The target is a bacterial nucleotidyltransferase.

Target sequence: MLSKEDIKQVLLEKRTELERFGIKRIGIFGSFVRNEQKPDSDLDIMVEYLPGQKTFQNYMQFAFFLEDTFQRKIDLVTPESISKYIYPYVKKEIEYVSLVA

Starting nanobody, numbered sequentially along the chain: QVQLQESGGGLVQPGGSLRLSCAASGRTFSGYIMSWFRQAPGKEREFVAVALGSNGSKFYADSVQGRFTVSRDDAKNTVYLQMNSLKPEDTAVYYCAIQDRFSDNPDDEYWGQGTQVTVSS

Modelled complex:
């Protein structure tokens, strides 16, 4: 079963692609970080973009890239797209991916 | 434009259960964060629950944790709130809300008209 450690390793291996999408930082939250994931669980990802790099094209292409990579639905959010009521819950559990080998 | 329709409210005894539904209609349904809020008379509107996707993360206000369950059906563009072990304190108008996962524009947040839930003996 796909684990948060598997996801972090794959994202590290794909760091050149992440840089191409203009990504500054990427984090995992939700059932995968809590080890509560099921075979059909969505993968919850928070992405932070470099200045000027948050475009609809970069966002959608990255979402497709993640779906192809992990073969499941991706709930891709940014810090500014999450309401102030939800963000504290995400911040409490999020685990950022180290992109340095 | 996005339109939201809540249903399922009503009068129920303490300890009872209700299931609320909110159907979204309009131009786009993928990419939405779907949530529930409530407002009791004389109080500010407060967060209840949120579902990021059909099988994505769910978060609950402390006051409803363990009693309420949020779920969604993306094929029907509908979010549900199963409310169990209801208390008089849960009496409120319940609203659904949606927000685009990509947008950082506050005007992209849409609200329904609300459905009344009354918990009384």
């Amino acid at each position: 079963m796909l684990s948060k450690e598997d996801i972090k390793q794959v994202l590290l291996e794909k760091r050149t692609e992440l840089e191409r999408f203009g990504i500054k930082r990427i984090g995992i939250f939700g059932s995968f970080v809590r080890n509560e994931q099921k075979p059909d669980s969505d993968l919850d990802i928070m992405v932070e973009y470099l200045p000027g790099q948050k475009t609809f094209q970069n966002y959608m292409q990255f979402a497709f890239f993640l779906e192809d990579t992990f073969q499941r639905k991706i709930d891709l959010v940014t810090p500014e797209s999450i309401s102030k009521y939800i963000y504290p819950y995400v911040k409490k559990e999020i685990e950022y991916v180290s992109l340095v080998a | 434009q996005v339109q939201l329709q809540e249903s399922g409210g009503g009068l129920v005894q303490p300890g009872g259960s209700l299931r609320l539904s909110c159907a979204a209609s309009g131009r786009t349904f993928s990419g939405y964060i779907m949530s529930w809020f409530r407002q009791a008379p004389g109080k500010e509107r407060e967060f209840v629950a949120v579902a990021l996707g059909s099988n994505g993360s769910k978060f609950y206000a402390d006051s409803v944790q363990g009693r309420f369950t949020v779920s969604r059906d993306d094929a029907k563009n509908t979010v549900y709130l199963q409310m169990n072990s209801l208390k008089p304190e849960d009496t409120a108008v319940y609203y659904c809300a949606i927000q685009d996962r990509f947008s950082d524009n506050p005007d992209d947040e849409y609200w329904g008209q609300g459905t009344q839930v009354t918990v009384s003996s």

All structures and effects described here are computational predictions, evaluated at the binding interface rather than measured.

The first candidate carries p.Gln99Asp in CDR3, where the glutamine hydrogen-bonds to the backbone of target Ser81. The swap is predicted to be deleterious and is dropped. Asp99 makes no steady contact, and binder Arg101 no longer packs against target Val77. Aspartate is probably too short, and its charge may be unwelcome near target Glu80.

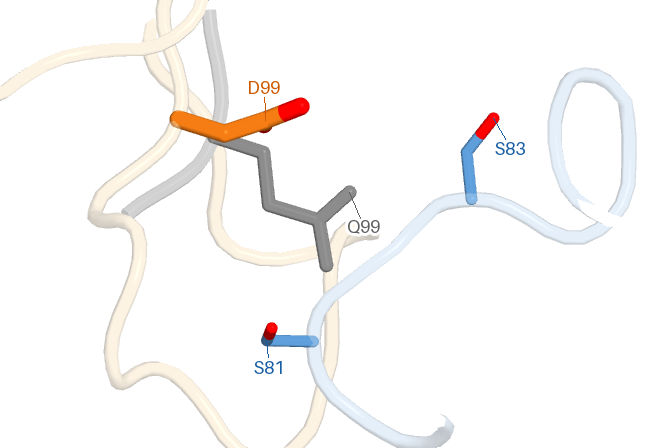
p.Gln99Asp beside target Ser81 and Ser83, with the old side chain gray, the new one orange and target residues blue. Only one of the repeated predictions is pictured each time, with dashes for its possible hydrogen bonds; the text goes by what most predictions agree on, which may be fewer bonds.

The next candidate combines p.Asn55Arg in CDR2 with p.Arg101Tyr in CDR3. Asn55 lies along the target's Asp40–Asp42 loop, while Arg101 forms a salt bridge with target Asp75 and contacts Val77 and Ser81. The pair is predicted to be neutral and is not kept. Arg55 gains a salt bridge to Asp40, and Tyr101 hydrogen-bonds to Asp75 and packs against it, so gains and losses may balance.

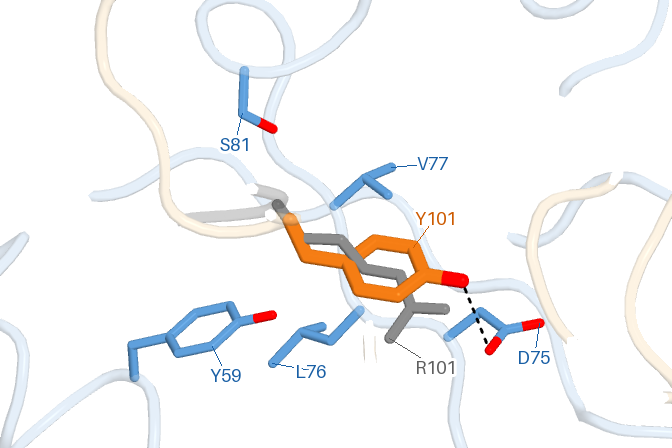
p.Arg101Tyr with target Tyr59, Asp75, Leu76, Val77 and Ser81.

In another candidate, p.Ile33Ala shortens a CDR1 residue that grazes target Val77, Ser81 and Ile86, and p.Arg101Trp replaces the partner of target Asp75. Computed binding is essentially unchanged, and neither swap is retained. Ala33 has no steady contact. Trp101 packs against target Leu76 and Val77 and makes backbone hydrogen bonds to Thr78 and Ser81, perhaps compensating for the lost salt bridge.

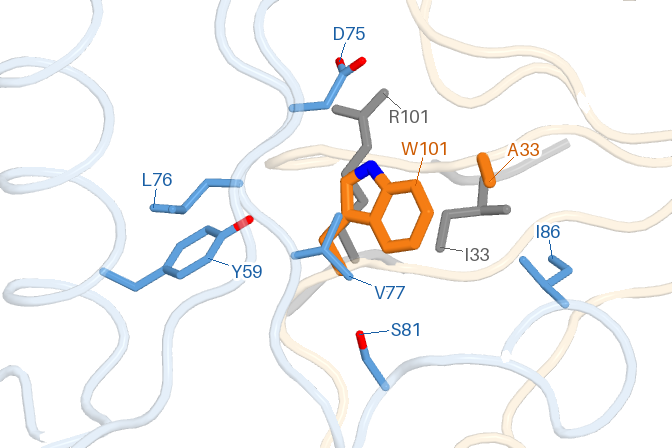
p.Arg101Trp and p.Ile33Ala with target Asp75, Leu76, Val77, Ser81 and Ile86.

The swaps p.Gly56Asn and p.Phe102His are tested together. In CDR2, the Gly56 backbone hydrogen-bonds to target Asp42; in CDR3, Phe102 rests against target Lys54, Thr55, Phe56 and Tyr59. The calculation strongly disfavors this candidate, which is discarded. No reliable binding pose emerges, and either swap could be responsible.

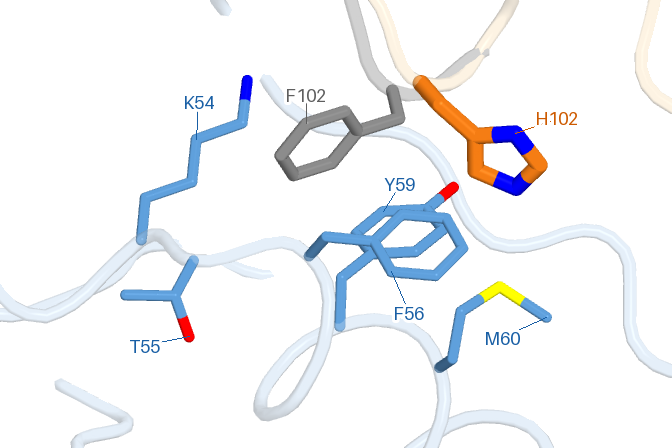
p.Phe102His with target Lys54, Thr55, Phe56, Tyr59 and Met60.

Applied alone, p.Phe102His changes only the ring lying on that patch. It is predicted to weaken binding greatly and is rejected. The pose is again uncertain, suggesting that the smaller, more polar histidine is a poor partner for the target's aromatic Phe56 and Tyr59.

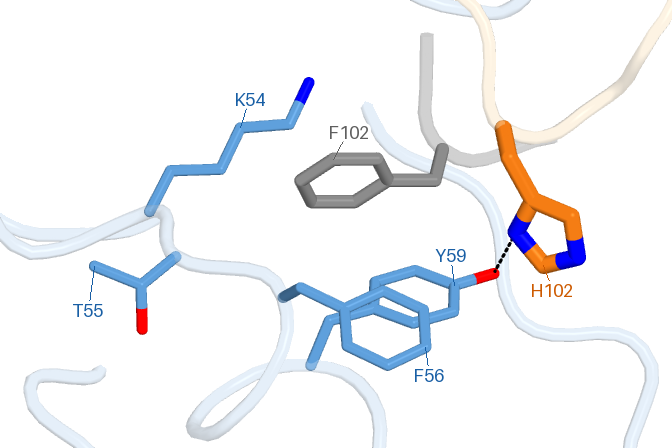
p.Phe102His with target Lys54, Thr55, Phe56 and Tyr59.

In CDR2, p.Leu52Glu replaces a leucine that packs against target Phe29 and Asp75. This is predicted to be severely deleterious, and leucine stays. No dependable pose is found, plausibly because a carboxylate would be buried between a hydrophobic ring and another acid.

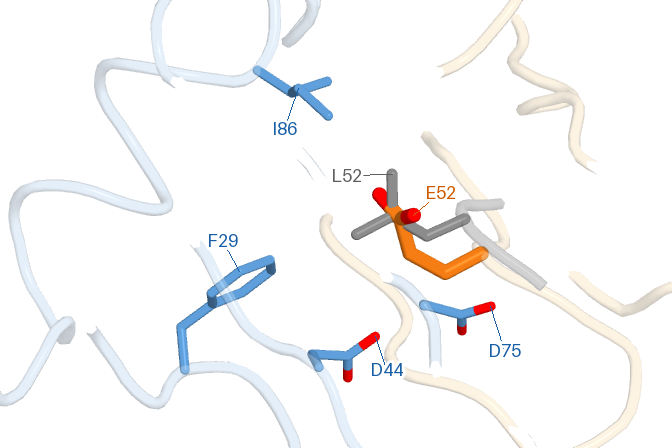
p.Leu52Glu with target Phe29, Asp44, Asp75 and Ile86.

Also in CDR2, p.Ser54Arg is paired with p.Ser57His. Ser54 only brushes target Asp42, whereas Ser57 hydrogen-bonds to target Asp44 through its backbone and side chain. Computed binding goes down sharply, and both swaps are abandoned. The nanobody cannot be placed with confidence. Crowding is possible, but cannot be assigned to either residue.

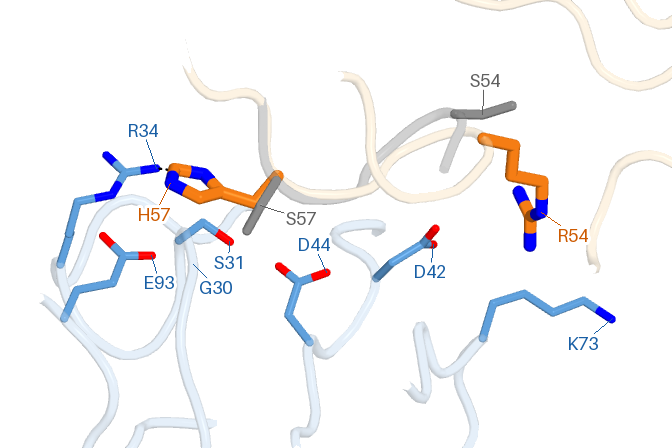
p.Ser57His and p.Ser54Arg with target Gly30, Ser31, Arg34, Asp42, Asp44, Lys73 and Glu93.

The following candidate carries p.Gly53Ser, at a CDR2 glycine in slight contact with target Asp42 and Asp75, and p.Gln99Lys, at the glutamine bonded to target Ser81. The combination is predicted to be beneficial and becomes the current lead. Ser53 hydrogen-bonds to Asp42, while Lys99 packs against Ser81 and bonds to the backbone of target Glu80. A hydroxyl and a long, positive side chain both seem suited to these acidic surroundings, although their contributions are not separated.

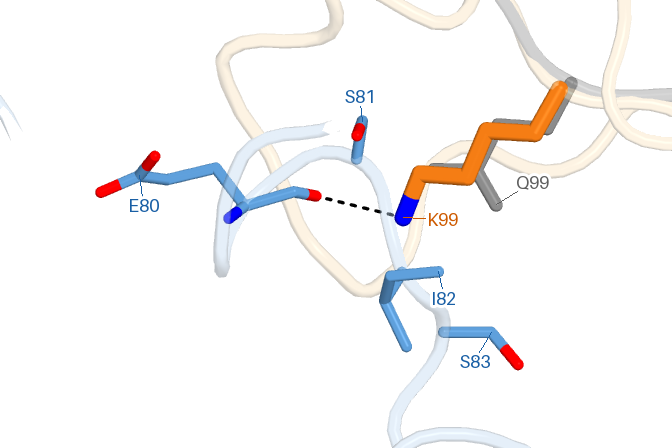
p.Gln99Lys with target Glu80, Ser81, Ile82 and Ser83.

On this background, p.Arg101Tyr is tested alone, replacing an arginine that holds target Asp75 by a salt bridge and Ser81 by a backbone hydrogen bond. It is predicted to strengthen binding and joins the current lead. Tyr101 keeps the Ser81 bond, hydrogen-bonds to Asp75 and packs along the target strand from Asp75 to Val77. Binder Ser53 now also reaches Asp75. Tyrosine probably adds packing while still satisfying the acid; its earlier neutral showing came with a different background and an accompanying swap.

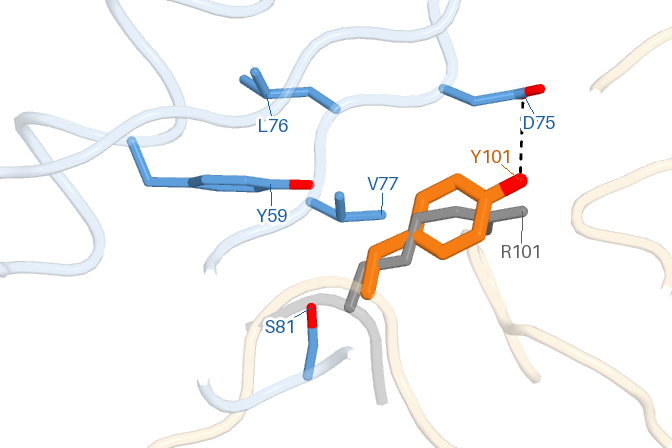
p.Arg101Tyr with target Tyr59, Asp75, Leu76, Val77 and Ser81.

Next, p.Asn55Arg is tried by itself, where the asparagine packs against target Asp40 and Ser41 and pairs backbones with Asp42. The predicted effect is neutral, so the current lead keeps Asn55. Arginine preserves the backbone pairing and forms a salt bridge with Asp40 but loses the Ser41 contact. Such a bridge may be worth little if exposed to water.

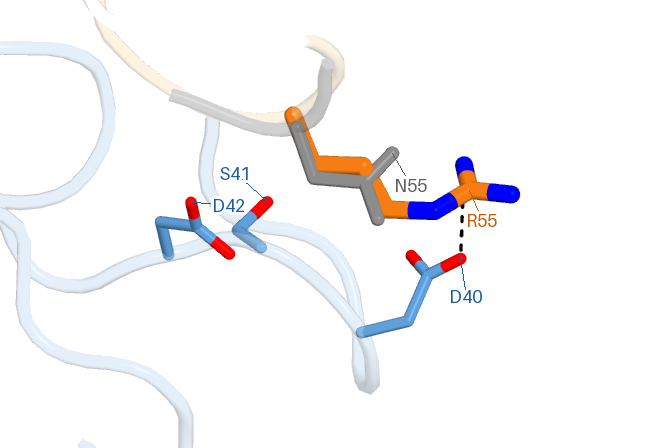
p.Asn55Arg with target Asp40, Ser41 and Asp42.

A further candidate joins p.Gly56Asn with p.Pro106Ala. Gly56 now lightly touches target Asp42, Asp44 and Asp75, and Pro106 in CDR3 skims target Glu80. The pair is predicted to destabilize the complex markedly and is set aside. Asn56 hydrogen-bonds to target Ser31 and the Asp42 backbone, but binder Asn55 loses its Asp40 packing and backbone pairing with Asp42. Ala106 makes no steady contact. Replacing the glycine may distort CDR2, though losing the proline could also matter.

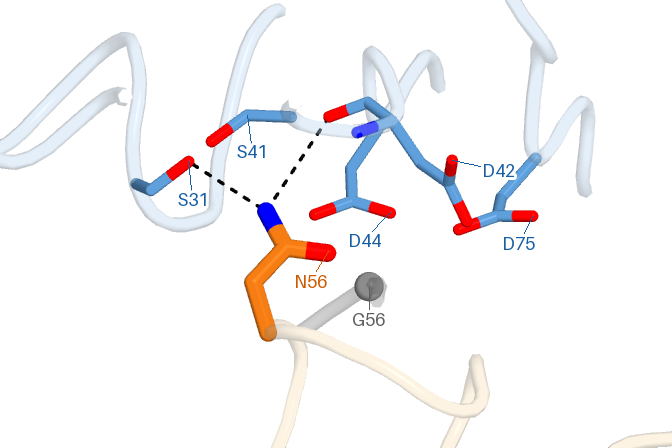
p.Gly56Asn with target Ser31, Ser41, Asp42, Asp44 and Asp75.

With p.Asn55Tyr, an aromatic ring replaces the asparagine lying along target Asp40 to Asp42. The swap is heavily disfavored by the calculation and is not adopted. No trustworthy pose is obtained. Since arginine is tolerated, the difficulty may be the ring's rigid bulk rather than size alone.

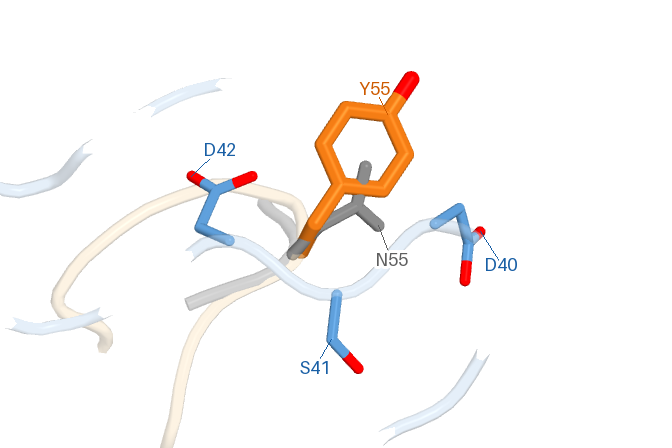
p.Asn55Tyr, laid onto the earlier design's pose, with target Asp40, Ser41 and Asp42.

The swaps p.Leu52Phe and p.Ser57Ala alter residues that both pack against target Phe29, with Ser57 also bonded to target Asp44. Computed binding goes up substantially, and this candidate becomes the current lead. Phe52 extends from Phe29 to target Val77, Ile82, Ile86 and Val90. Ala57 gives up the side-chain hydrogen bond but keeps the backbone one and packs against Phe29 and Asp44. Better filling of a hydrophobic pocket is a likely explanation, although neither swap is tested alone.

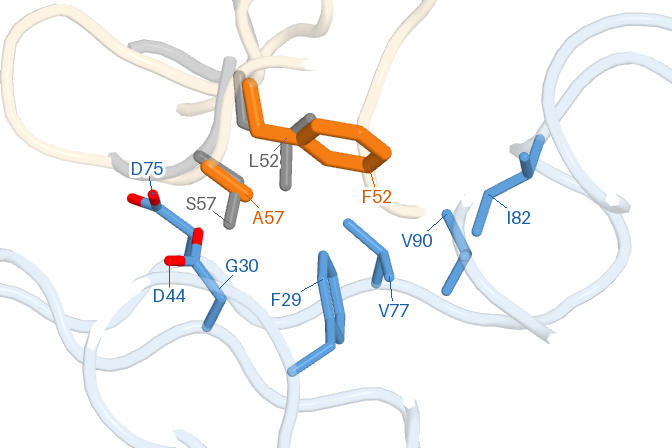
p.Leu52Phe and p.Ser57Ala with target Phe29, Gly30, Asp44, Asp75, Val77, Ile82 and Val90.

Another CDR2 candidate pairs p.Gly56Ser, at the glycine skirting the target's aspartates, with p.Phe59Gln, at a ring resting on target Phe29, Tyr89, Val90 and Glu93. It is predicted to weaken binding considerably and is not carried forward. Ser56 remains in marginal contact. Gln59 retains Val90 and hydrogen-bonds to Glu93 but leaves Phe29 and Tyr89, while binder Asn55 loses its hold on target Asp40. Both lost aromatic packing and a shifted loop may contribute.

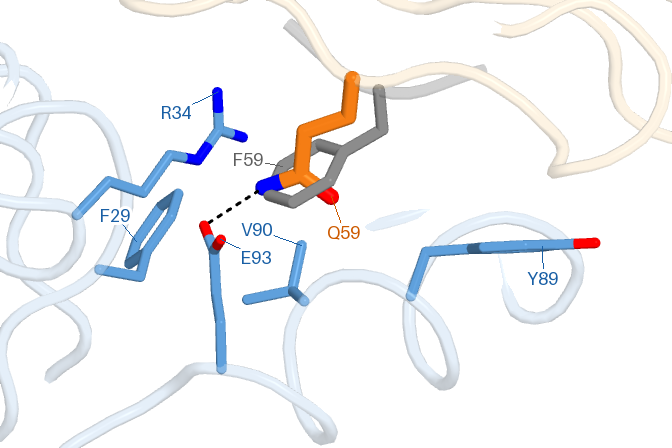
p.Phe59Gln with target Phe29, Arg34, Tyr89, Val90 and Glu93.

In the next candidate, p.Phe52Trp enlarges the ring in the hydrophobic pocket, and p.Asp104Ser changes a CDR3 residue that just reaches target Lys54. The calculation disfavors the pair, leaving the current lead in place. Trp52 keeps the pocket contacts and adds target Asp75, while Ser104 stays peripheral. These contacts do not explain the decline, though tryptophan may fit too tightly.

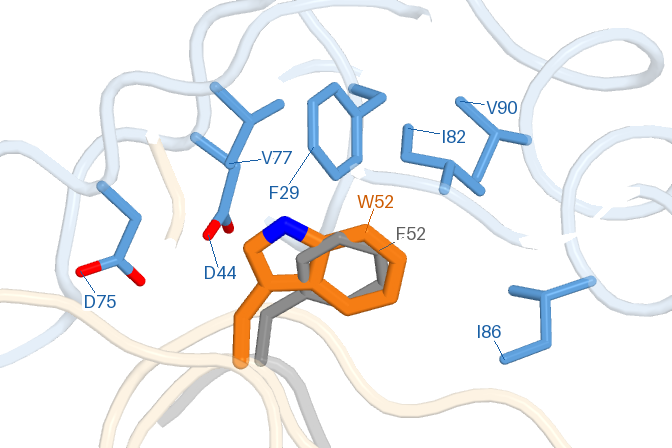
p.Phe52Trp with target Phe29, Asp44, Asp75, Val77, Ile82, Ile86 and Val90.

The swap p.Phe52Tyr adds a hydroxyl to the same pocket ring, alongside p.Phe102Leu at the residue covering target Lys54, Thr55, Phe56 and Tyr59. Together they are predicted to be highly deleterious and are discarded. No reliable pose results. A buried hydroxyl, the loss of aromatic packing at position 102, or both could be the cause.

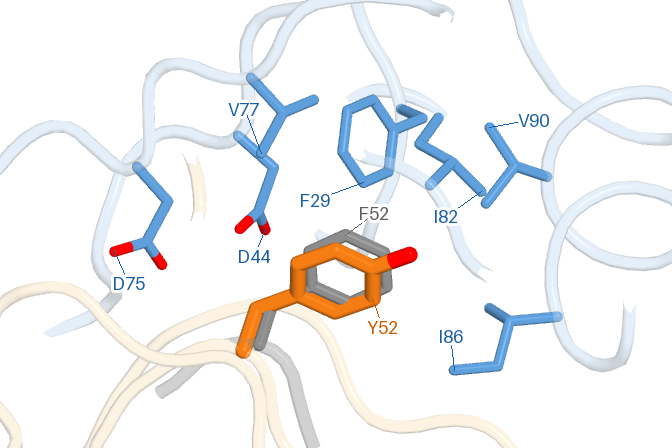
p.Phe52Tyr with target Phe29, Asp44, Asp75, Val77, Ile82, Ile86 and Val90.

The best design overall carries p.Leu52Phe, p.Gly53Ser, p.Ser57Ala, p.Gln99Lys and p.Arg101Tyr. Its interface is confidently modelled, and its predicted binding is far stronger than that of the starting nanobody.

Final sequence: QVQLQESGGGLVQPGGSLRLSCAASGRTFSGYIMSWFRQAPGKEREFVAVAFSSNGAKFYADSVQGRFTVSRDDAKNTVYLQMNSLKPEDTAVYYCAIKDYFSDNPDDEYWGQGTQVTVSS

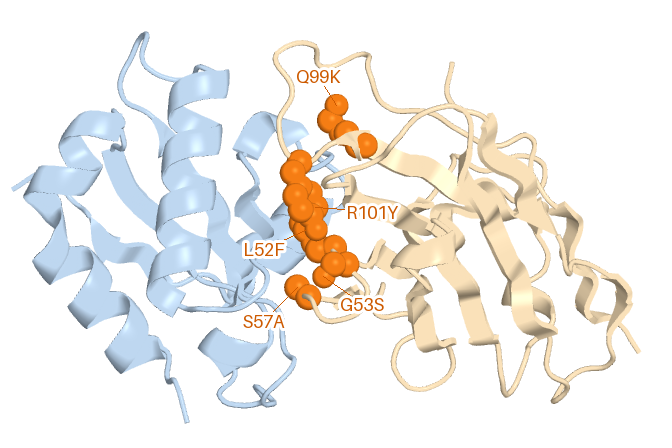
The final complex, with the target pale blue, the binder pale orange and side chains that differ from the start as orange spheres.

Against this target, the predictions favor aromatic packing bordered by hydrogen bonds. Binder Phe52 fills the pocket formed by target Phe29, Val77, Ile82, Ile86 and Val90, and binder Phe59 and framework Phe37, Phe47 and Val50 cover the adjoining surface from target Tyr85 to Glu93. In CDR3, Phe102 suits the patch around target Phe56 and Tyr59, and Tyr101 offers both a ring for the target strand and a hydroxyl for Asp75. Near the target's acids, the preferred design has small residues at binder positions 53, 56 and 57 (serine, glycine and alanine), asparagine or arginine at 55, and lysine at 99.

The calculations argue against glutamate at 52, aspartate at 99, tyrosine at 55 and histidine at 102. Replacing Gly56 or Phe59, placing bulky residues at 54 and 57, and going beyond phenylalanine at 52 also look unfavorable, although that evidence comes only from combined swaps.